Replacements in an antibody Fv against an ArsR family regulator

The starting design was an antibody Fv modelled against an ArsR family transcriptional regulator from Actinomycetes, possibly a single domain of that protein.

Target sequence: MSGSIDARDVLALFARTRPLFTALGDERRQEIVVHLLESAAPRSVGDIAAHLELSQPATSHHLKILRDAGLLTVRRKGTLRLYDLNAAAYPDLLTPMGDLITLIISCASDLGEQPNDR

Starting design: VH: QVQLQQSGPRLVRPSQTLSLTCAISGDSISNIFQAWSWIRQSPSRGLEWLGRTYYFPLWFNDYAVSVKSRITVNPDTSRNQFTLQLNSVTPEDTALYYCARIPRFIDDDPDSYISYWGQGTLVTVSS VL: QSALTQPASVSGSPGQSITISCTGTSSDIGDYGFVNWYQQHPDKAPKVLLYEDDKRPSGVSSRFSGSKSGNTASLTISGLQAEDQADYHCSSVTSSNKLVFGGGTKLTVL

Predicted complex (target, then binder):
């Protein structure tokens, strides 16, 4: 804010948002999210695995990481576990990541706009 | 309250483009929980979903296979409306056309699954 | 021609129960799709009656119930009333993320 930014405050904000970066930092998990974005209905592990051309155990592993980060919701319907985007939670879940990005951009902009003779 | 109001011509000549507009009040076209569809109804085919547009956080389209080569559904965020364009129409495209808001995400609130439909536009394709 | 098969018509007397079936392929209706049911009175747009196979929105009578077994979904109307006379449509989301409808069923209350 005023004249300096504490690096520990930035690191704490990174720590708060780390699970989201970890969950989204994998190409296969990004493909799962995009698949669900394109879907009009929740999808089973089998459907997601077939779409990605992955084994069901590998797909279940990715789905767990996404769910544990809060990006997916899961519910039971009969014998199936159905996955969908946890879209209702996204404003609260993702705002800290947006705040971190905004902070970093603001810091870079302030450095670039401070001429030496001022 | 959500309302969908349709407009557009009711007579289209064969080989031309059918164009309809659906204006939305009481909700935003950018509502991430909803998809905005065109559906038509005829005595011979019943209800037939044509396609949809939706936002999250990019605009996506999804079209029925039977019309995929001829259809475009376009959102217009500035006017809070969406359009149907169906190219190269034939008399087989004569139908009652509806726009509809249909939920795209599962929610625990049962009222979130209420679909809202426009008043319908009977479009005749004839020379 | 419809992706989902419904009987063209069904009839019943006031107070009876009737059932309307909706059948498709496993890719159209099976474990991956959620079946919705719509009621359509003459000259009106369809209104959702049931979603996710068997769930009722607020304001829909408990006389309407749904089930799904394998590739067949069913709508049951108990205690049939004159105002139930309408067209009934089923829909599903296919394994390829398309929305499909049944051919519709005309219910006549005798």
């Amino acid at each position: 804010m005023s004249g300096s930014i504490d690096a520990r405050d930035v690191l704490a904000l990174f720590a708060r948002t780390r699970p989201l970066f970890t969950a989204l930092g994998d190409e296969r998990r990004q493909e799962i999210v995009v698949h669900l974005l394109e879907s009009a209905a929740p999808r089973s592990v089998g459907d997601i695995a077939a779409h990605l051309e992955l084994s069901q155990p590998a797909t279940s592993h990715h789905l767990k990481i996404l769910r544990d980060a809060g990006l997916l919701t899961v519910r039971r319907k009969g014998t199936l576990r159905l996955y969908d985007l946890n879209a209702a939670a996204y404003p609260d879940l993702l705002t800290p990541m947006g705040d971190l990005i905004t902070l970093i951009i603001s810091c870079a902009s302030d450095l670039g706009e401070q001429p030496n003779d001022r | 309250q959500v309302q969908l109001q349709q407009s557009g011509p009711r007579l289209v000549r064969p080989s031309q483009t059918l164009s309809l507009t659906c204006a939305i009040s009481g909700d935003s076209i950018s509502n991430i929980f909803q998809a905005w569809s065109w559906i038509r109804q005829s005595p011979s085919r019943g209800l037939e979903w044509l396609g949809r547009t939706y936002y999250f956080p990019l605009w996506f389209n999804d079209y029925a296979v039977s019309v995929k080569s001829r259809i475009t559904v376009n959102p217009d965020t500035s006017r809070n409306q969406f359009t149907l364009q169906l190219n190269s129409v034939t008399p087989e495209d004569t139908a009652l056309y509806y726009c509809a808001r249909i939920p795209r995400f599962i929610d625990d609130d049962p009222d979130s699954y209420i679909s809202y439909w426009g008043q319908g536009t009977l479009v005749t394709v004839s020379s | 021609q419809s992706a989902l098969t419904q009987p063209a018509s069904v009839s019943g007397s006031p107070g009876q129960s009737i059932t309307i079936s909706c059948t498709g392929t496993s890719s159209d209706i099976g474990d991956y799709g959620f079946v919705n049911w719509y009621q359509q009175h003459p000259d009106k747009a369809p209104k959702v009656l049931l979603y996710e196979d068997d769930k009722r929105p607020s304001g829909v009578s408990s006389r309407f119930s749904g089930s799904k077994s394998g590739n067949t979904a069913s709508l049951t109307i108990s205690g049939l009333q004159a105002e139930d006379q309408a067209d009934y449509h089923c829909s599903s989301v296919t394994s390829s993320n398309k929305l499909v409808f049944g051919g519709g069923t005309k219910l006549t209350v005798l």

Binder residues are marked HC (heavy chain) or LC (light chain) and numbered sequentially along each chain. HC aromatics lay against target L37, L85 and A87, while LC V93, T94 and N97 met the target loop from S39 to R43. LC E52 and D53 formed salt bridges with target R75 and K77, respectively. All structures and binding outcomes here were predicted by computer, not measured.

The first mutant was HC F60L + HC F105M + LC E52A + LC D53L. The phenylalanines had covered target L37, L85 and A87, and the acids had paired with target R75 and K77. Predicted affinity decreased sharply, and no reliable pose emerged. Losing the charge pairs may have mattered, but their effect could not be separated from that of the rings.

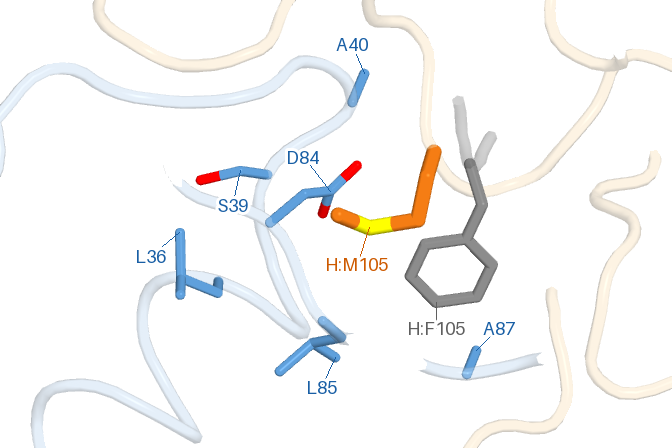
HC F105M overlaid on the earlier pose near target L85 and A87, with the old side chain gray, the new one orange and target residues blue. The close-ups each come from a single predicted structure, whose polar contacts are dashed; the discussion ignores those that don't recur across predictions.

HC F60R alone replaced the ring resting on target L37. It was predicted to be very damaging. The complex could not be placed with confidence; in this setting, a charged side chain was probably a poor substitute for nonpolar packing.

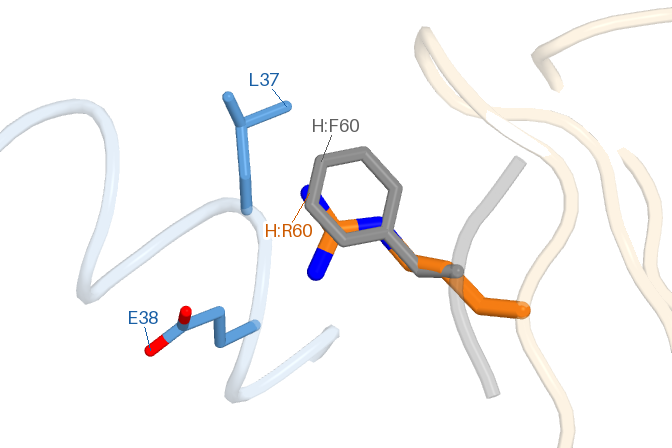
HC F60R beside target L37 and E38.

LC S95Q lengthened a CDR-L3 serine that only grazed target R43. The mutant came out behind in the prediction. It gave no dependable pose, and the serine's marginal contact did not explain the loss.

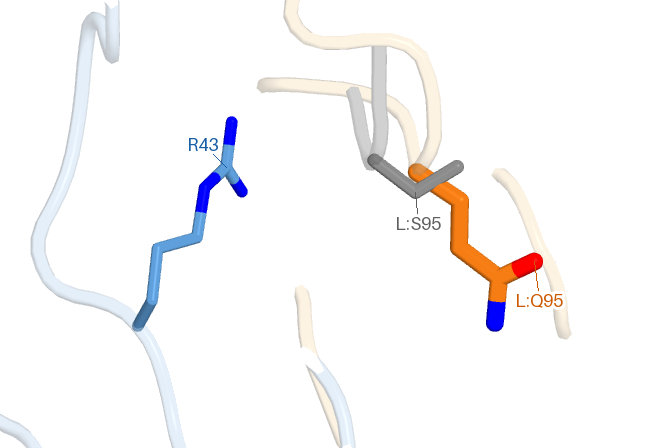
LC S95Q beside target R43.

LC K55D reversed the charge of a CDR-L2 lysine lying close to the similarly positive target R75. Predicted affinity increased, and this became the working design. LC D55 formed a salt bridge with target K77, LC D54 took over from LC D53 in pairing with that lysine, and LC Y32 gained packing on target G46. Exchanging repulsion for attraction at this basic strand was the likely benefit.

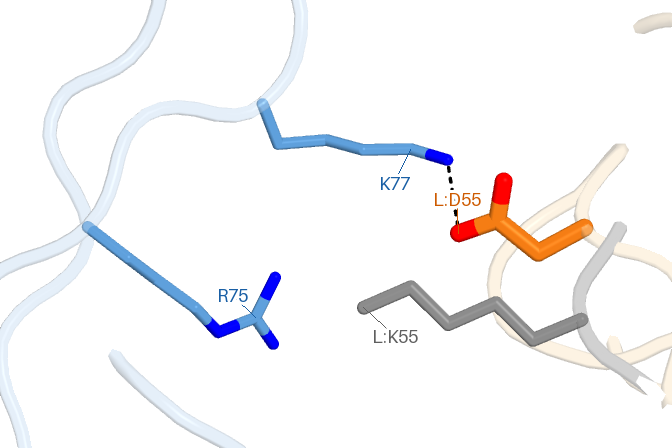
LC K55D with target R75 and K77.

HC F60R was then tried on the new background, again removing the ring against target L37. It was computed to be unfavorable. The arginine still lay on that leucine, but HC I32 lost contact with target A87. In this arrangement, a flexible charged chain may have supported the hydrophobic patch less well.

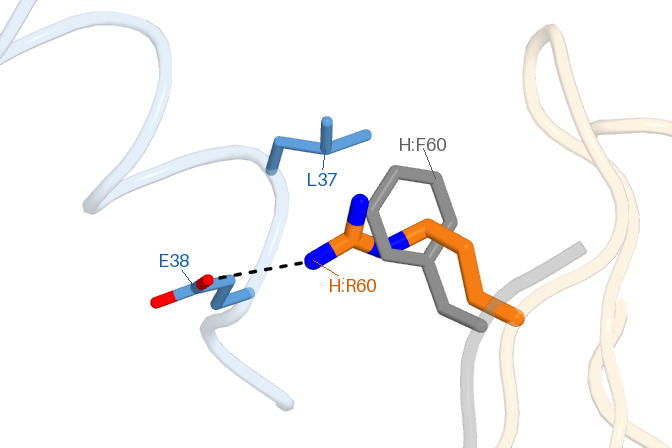
HC F60R near target L37 and E38.

Next came HC I32F + HC R104K + LC Y32H + LC N97F. HC I32 had touched target A87, and HC R104 had hydrogen-bonded to the target L37 backbone. LC Y32 had covered target G46 and D47, while LC N97 touched target S39 and hydrogen-bonded to target R43. Predicted affinity decreased. HC K104 bonded to the backbone of target L36 and L37, and LC H32 to target R43 and D47, but HC F32 scarcely reached target A87. LC F97 lay against target H35, R43 and H51 without the asparagine's hydrogen bond. The new contacts perhaps failed to repay those lost.

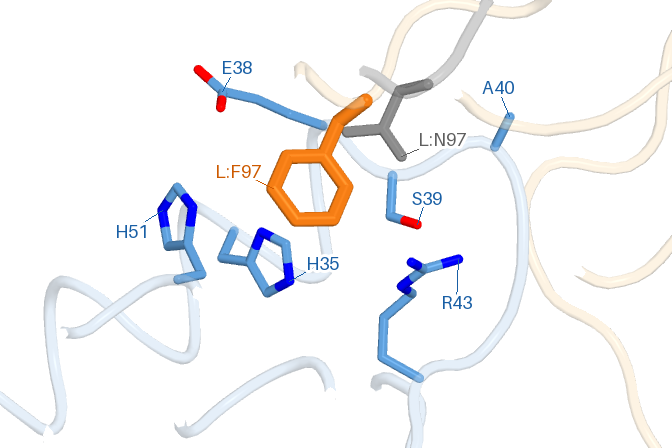
LC N97F among target H35, S39, R43 and H51.

LC Y32N put a small amide in place of the ring over target G46 and D47. It was predicted to be tolerated, with essentially no change, and was not carried forward. The asparagine still touched target D47, suggesting that the ring was dispensable.

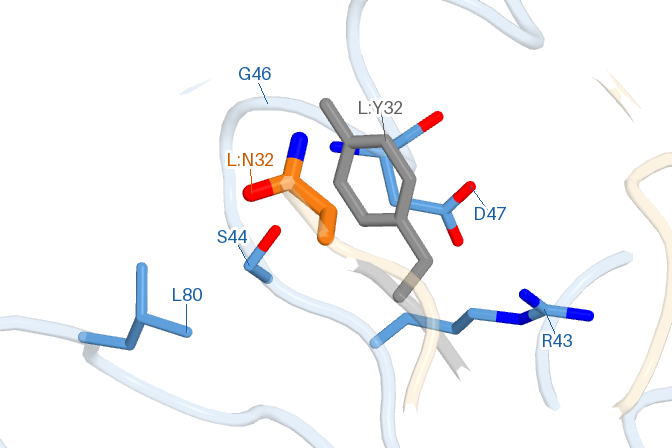
LC Y32N near target G46 and D47.

LC V93D introduced an acid where valine had rested on target A40. This mutant fell far behind in the prediction. No trustworthy pose was found, though burying a carboxylate against a nonpolar alanine would plausibly be costly.

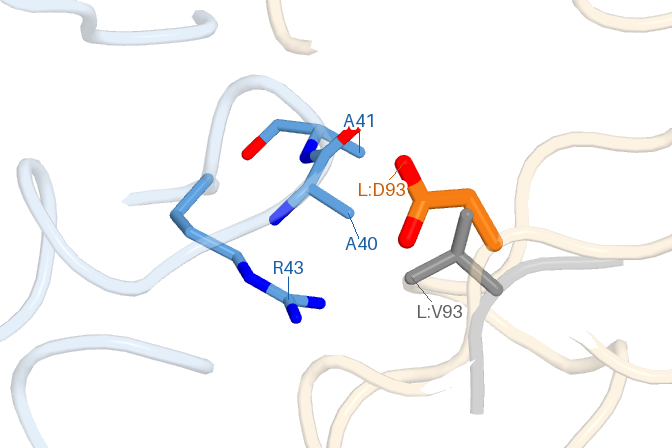
LC V93D overlaid on the earlier pose, with target A40, A41 and R43.

Another mutant combined HC Y54R + HC F60R + HC F105A + LC S95R. HC Y54 had brushed target L37 and E38, HC F60 had sat on target L37, and HC F105 on target L85 and A87; LC S95 had no consistent partner. The set was computed to be favorable and became the working design.

HC R54 hydrogen-bonded to the backbone of target E38 and S39 and touched target A40. HC R60 now lay on target E38, HC A105 met target P42, and LC R95 skimmed target R43 and D47. HC R104 left the target L37 backbone for packing on target A40 and a salt bridge with target D84, while HC R52 lost its bond to target E38. This rearrangement may explain why HC R60 was accommodated here after two predicted losses on its own, but no single replacement could be credited.

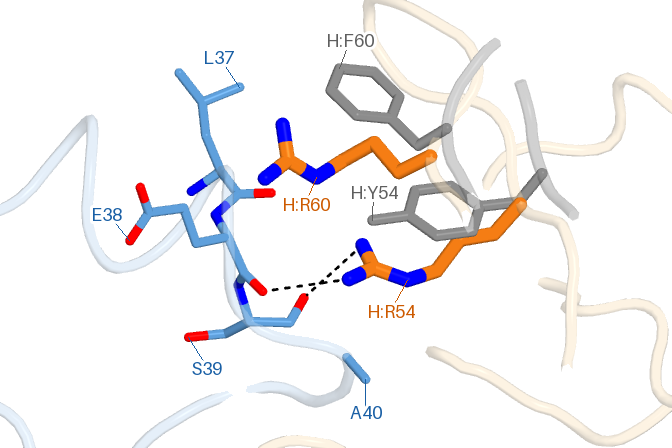
HC Y54R + HC F60R along target L37 to A40, with the earlier binder overlaid on the mutant's pose.

HC R54W + HC F56A + LC F34I + LC E52S altered both chains. HC R54 had bonded to the target backbone at E38 and S39, and HC F56 had covered target L85 and A87. LC F34 had rested on target K77, L80 and L82, while LC E52 engaged target R75 and K77. Predicted affinity decreased steeply. The pose was uncertain, possibly because polar anchors and aromatic packing were removed together.

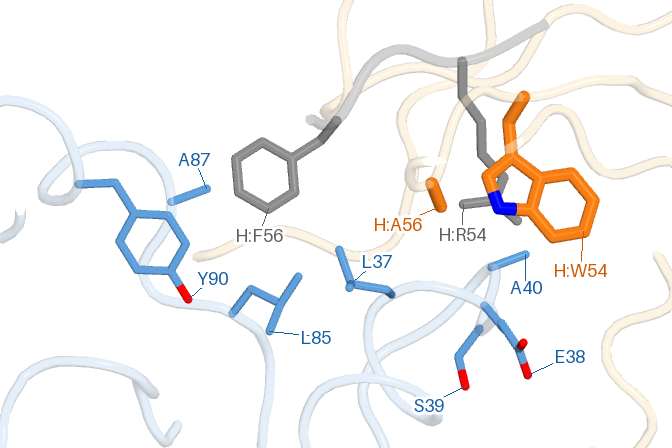
HC R54W + HC F56A with target E38, S39, L85 and A87.

HC R104Q + HC A105V + HC I106Y + LC F34L centered on CDR-H3. The old HC residues had contacted target S39, A40, D84, P42 and R75, and LC F34 had covered target K77, L80 and L82. The combination was predicted to be highly damaging. HC Q104 touched target A40 and A41 but offered no salt bridge, HC V105 left target P42, and LC L34 hardly reached target L82. These losses probably outweighed the new contacts between HC Y106 and target D84.

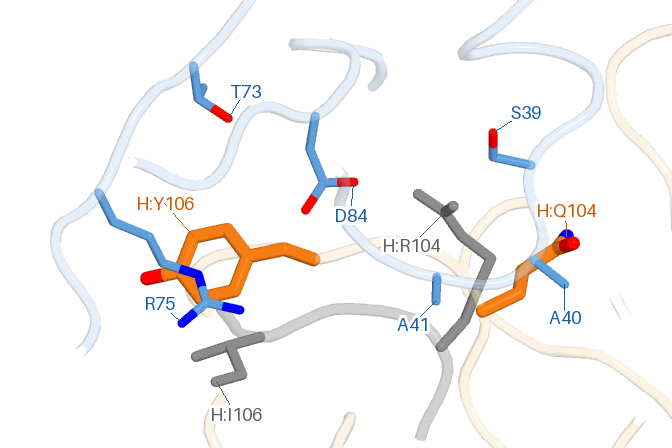
HC R104Q + HC I106Y near target A40, A41, R75 and D84.

In HC R54I + HC A105Y + HC I106L + LC Y32D, the original partners were, in order, target E38 to A40, P42, R75 and D47. The mutant came out far behind in the prediction. HC I54 made no lasting contact, HC Y105 only brushed the target, and HC L106 met target P42 instead of R75. LC D32 hydrogen-bonded to target S44. Isoleucine's side chain cannot donate hydrogen bonds as HC R54 did, which likely contributed.

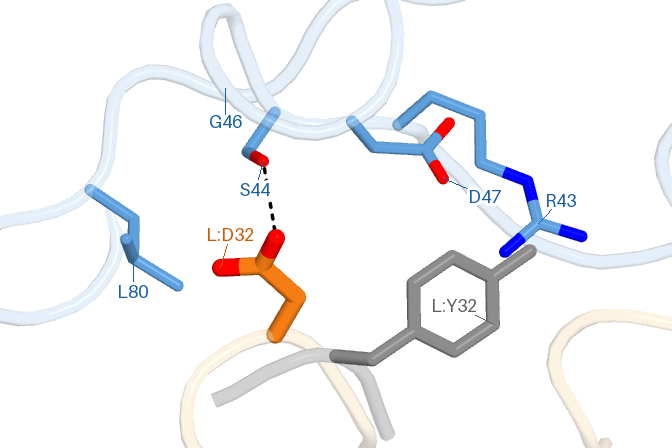
LC Y32D with target S44, G46 and D47.

HC F56V + HC R60K + LC D55K + LC R95S followed. HC F56 had lain on target L85 and A87, HC R60 on target E38, LC D55 had paired with target K77, and LC R95 had grazed target R43 and D47. The result was computed to be strongly unfavorable. HC V56 touched target L37 instead, HC K60 stayed on target E38, and LC S95 remained marginal. LC K55 again approached target R75, so restored repulsion and reduced hydrophobic cover were both plausible causes.

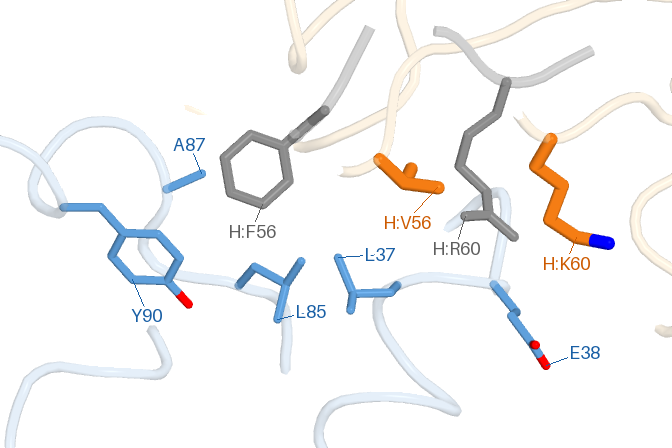
HC F56V + HC R60K near target L37, E38, L85 and A87.

LC G33Y added a large side chain at a CDR-L1 glycine that had no stable target contact. It was predicted to be advantageous and joined the working design. The tyrosine lay against target D47 and hydrogen-bonded to it, and LC T94 gained a backbone hydrogen bond to target R43. The ring probably filled unused space, with its hydroxyl suited to the acid.

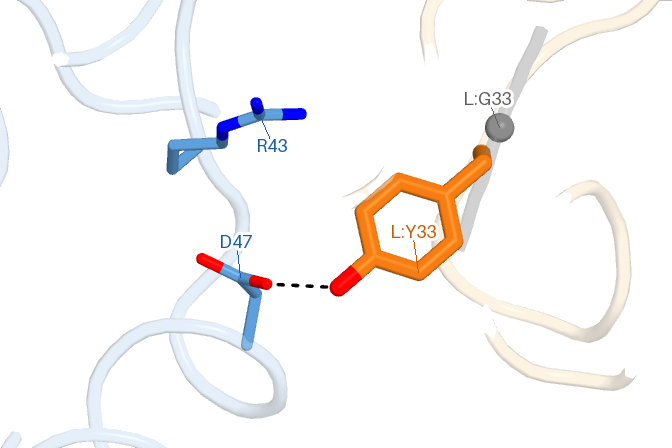
LC G33Y beside target R43 and D47.

HC R60L + HC R104N + LC Y32D + LC D54G changed residues that had, respectively, touched target E38, paired with target D84, covered target G46 and D47, and paired with target K77. Predicted affinity decreased greatly. The pose shifted, none of the new residues held a steady contact, and HC R54 lost its hold on target E38 to A40. Removing salt bridges from both chains may have unseated the binder.

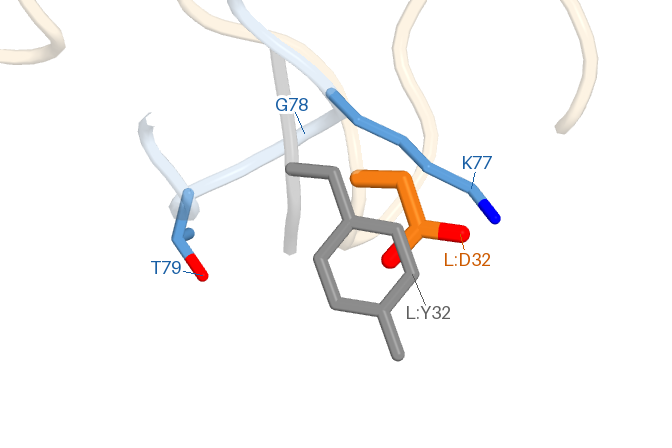
LC Y32D near target K77, G78 and T79, with the earlier binder overlaid on the mutant's pose.

The best design overall carried HC Y54R + HC F60R + HC F105A + LC G33Y + LC K55D + LC S95R. It came out far ahead of the start in the prediction, with a confidently modelled interface.

Final design: VH: QVQLQQSGPRLVRPSQTLSLTCAISGDSISNIFQAWSWIRQSPSRGLEWLGRTRYFPLWRNDYAVSVKSRITVNPDTSRNQFTLQLNSVTPEDTALYYCARIPRAIDDDPDSYISYWGQGTLVTVSS VL: QSALTQPASVSGSPGQSITISCTGTSSDIGDYYFVNWYQQHPDKAPKVLLYEDDDRPSGVSSRFSGSKSGNTASLTISGLQAEDQADYHCSSVTRSNKLVFGGGTKLTVL

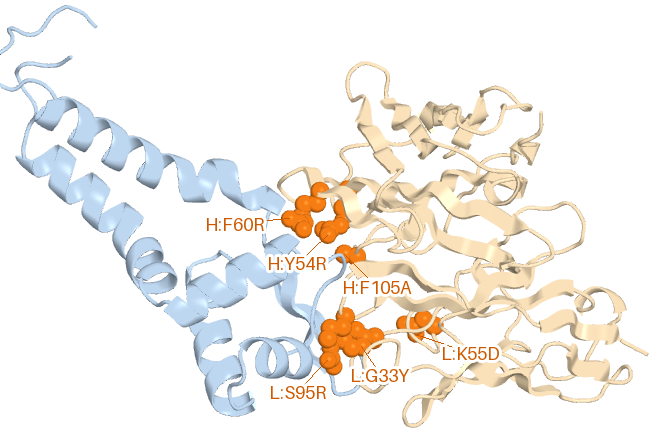
The whole final complex, with the target pale blue, the binder pale orange and side chains differing from the start as orange spheres.

Against this target, the predictions favored acids at LC 52, 54 and 55 facing target R75 and K77, and a tyrosine at LC 33 against target D47. Of these, LC D55 and Y33 had the clearest support, each having been tested alone. HC R54 on the target E38 and S39 backbone, HC R60 on target E38 and a small HC A105 on target P42 were favored as a group with LC R95, in a pose that paired HC R104 with target D84. Aromatics at HC 56 and LC 34 covered the nonpolar patches around target L85 and L82, and LC N97 hydrogen-bonded to the target loop, though evidence for these came only from combined replacements. LC 32 tolerated asparagine. The predictions argued against lysine at LC 55, aspartate at LC 93, glutamine at LC 95, arginine at HC 60 on its own, and removing several salt bridges or aromatic contacts at once.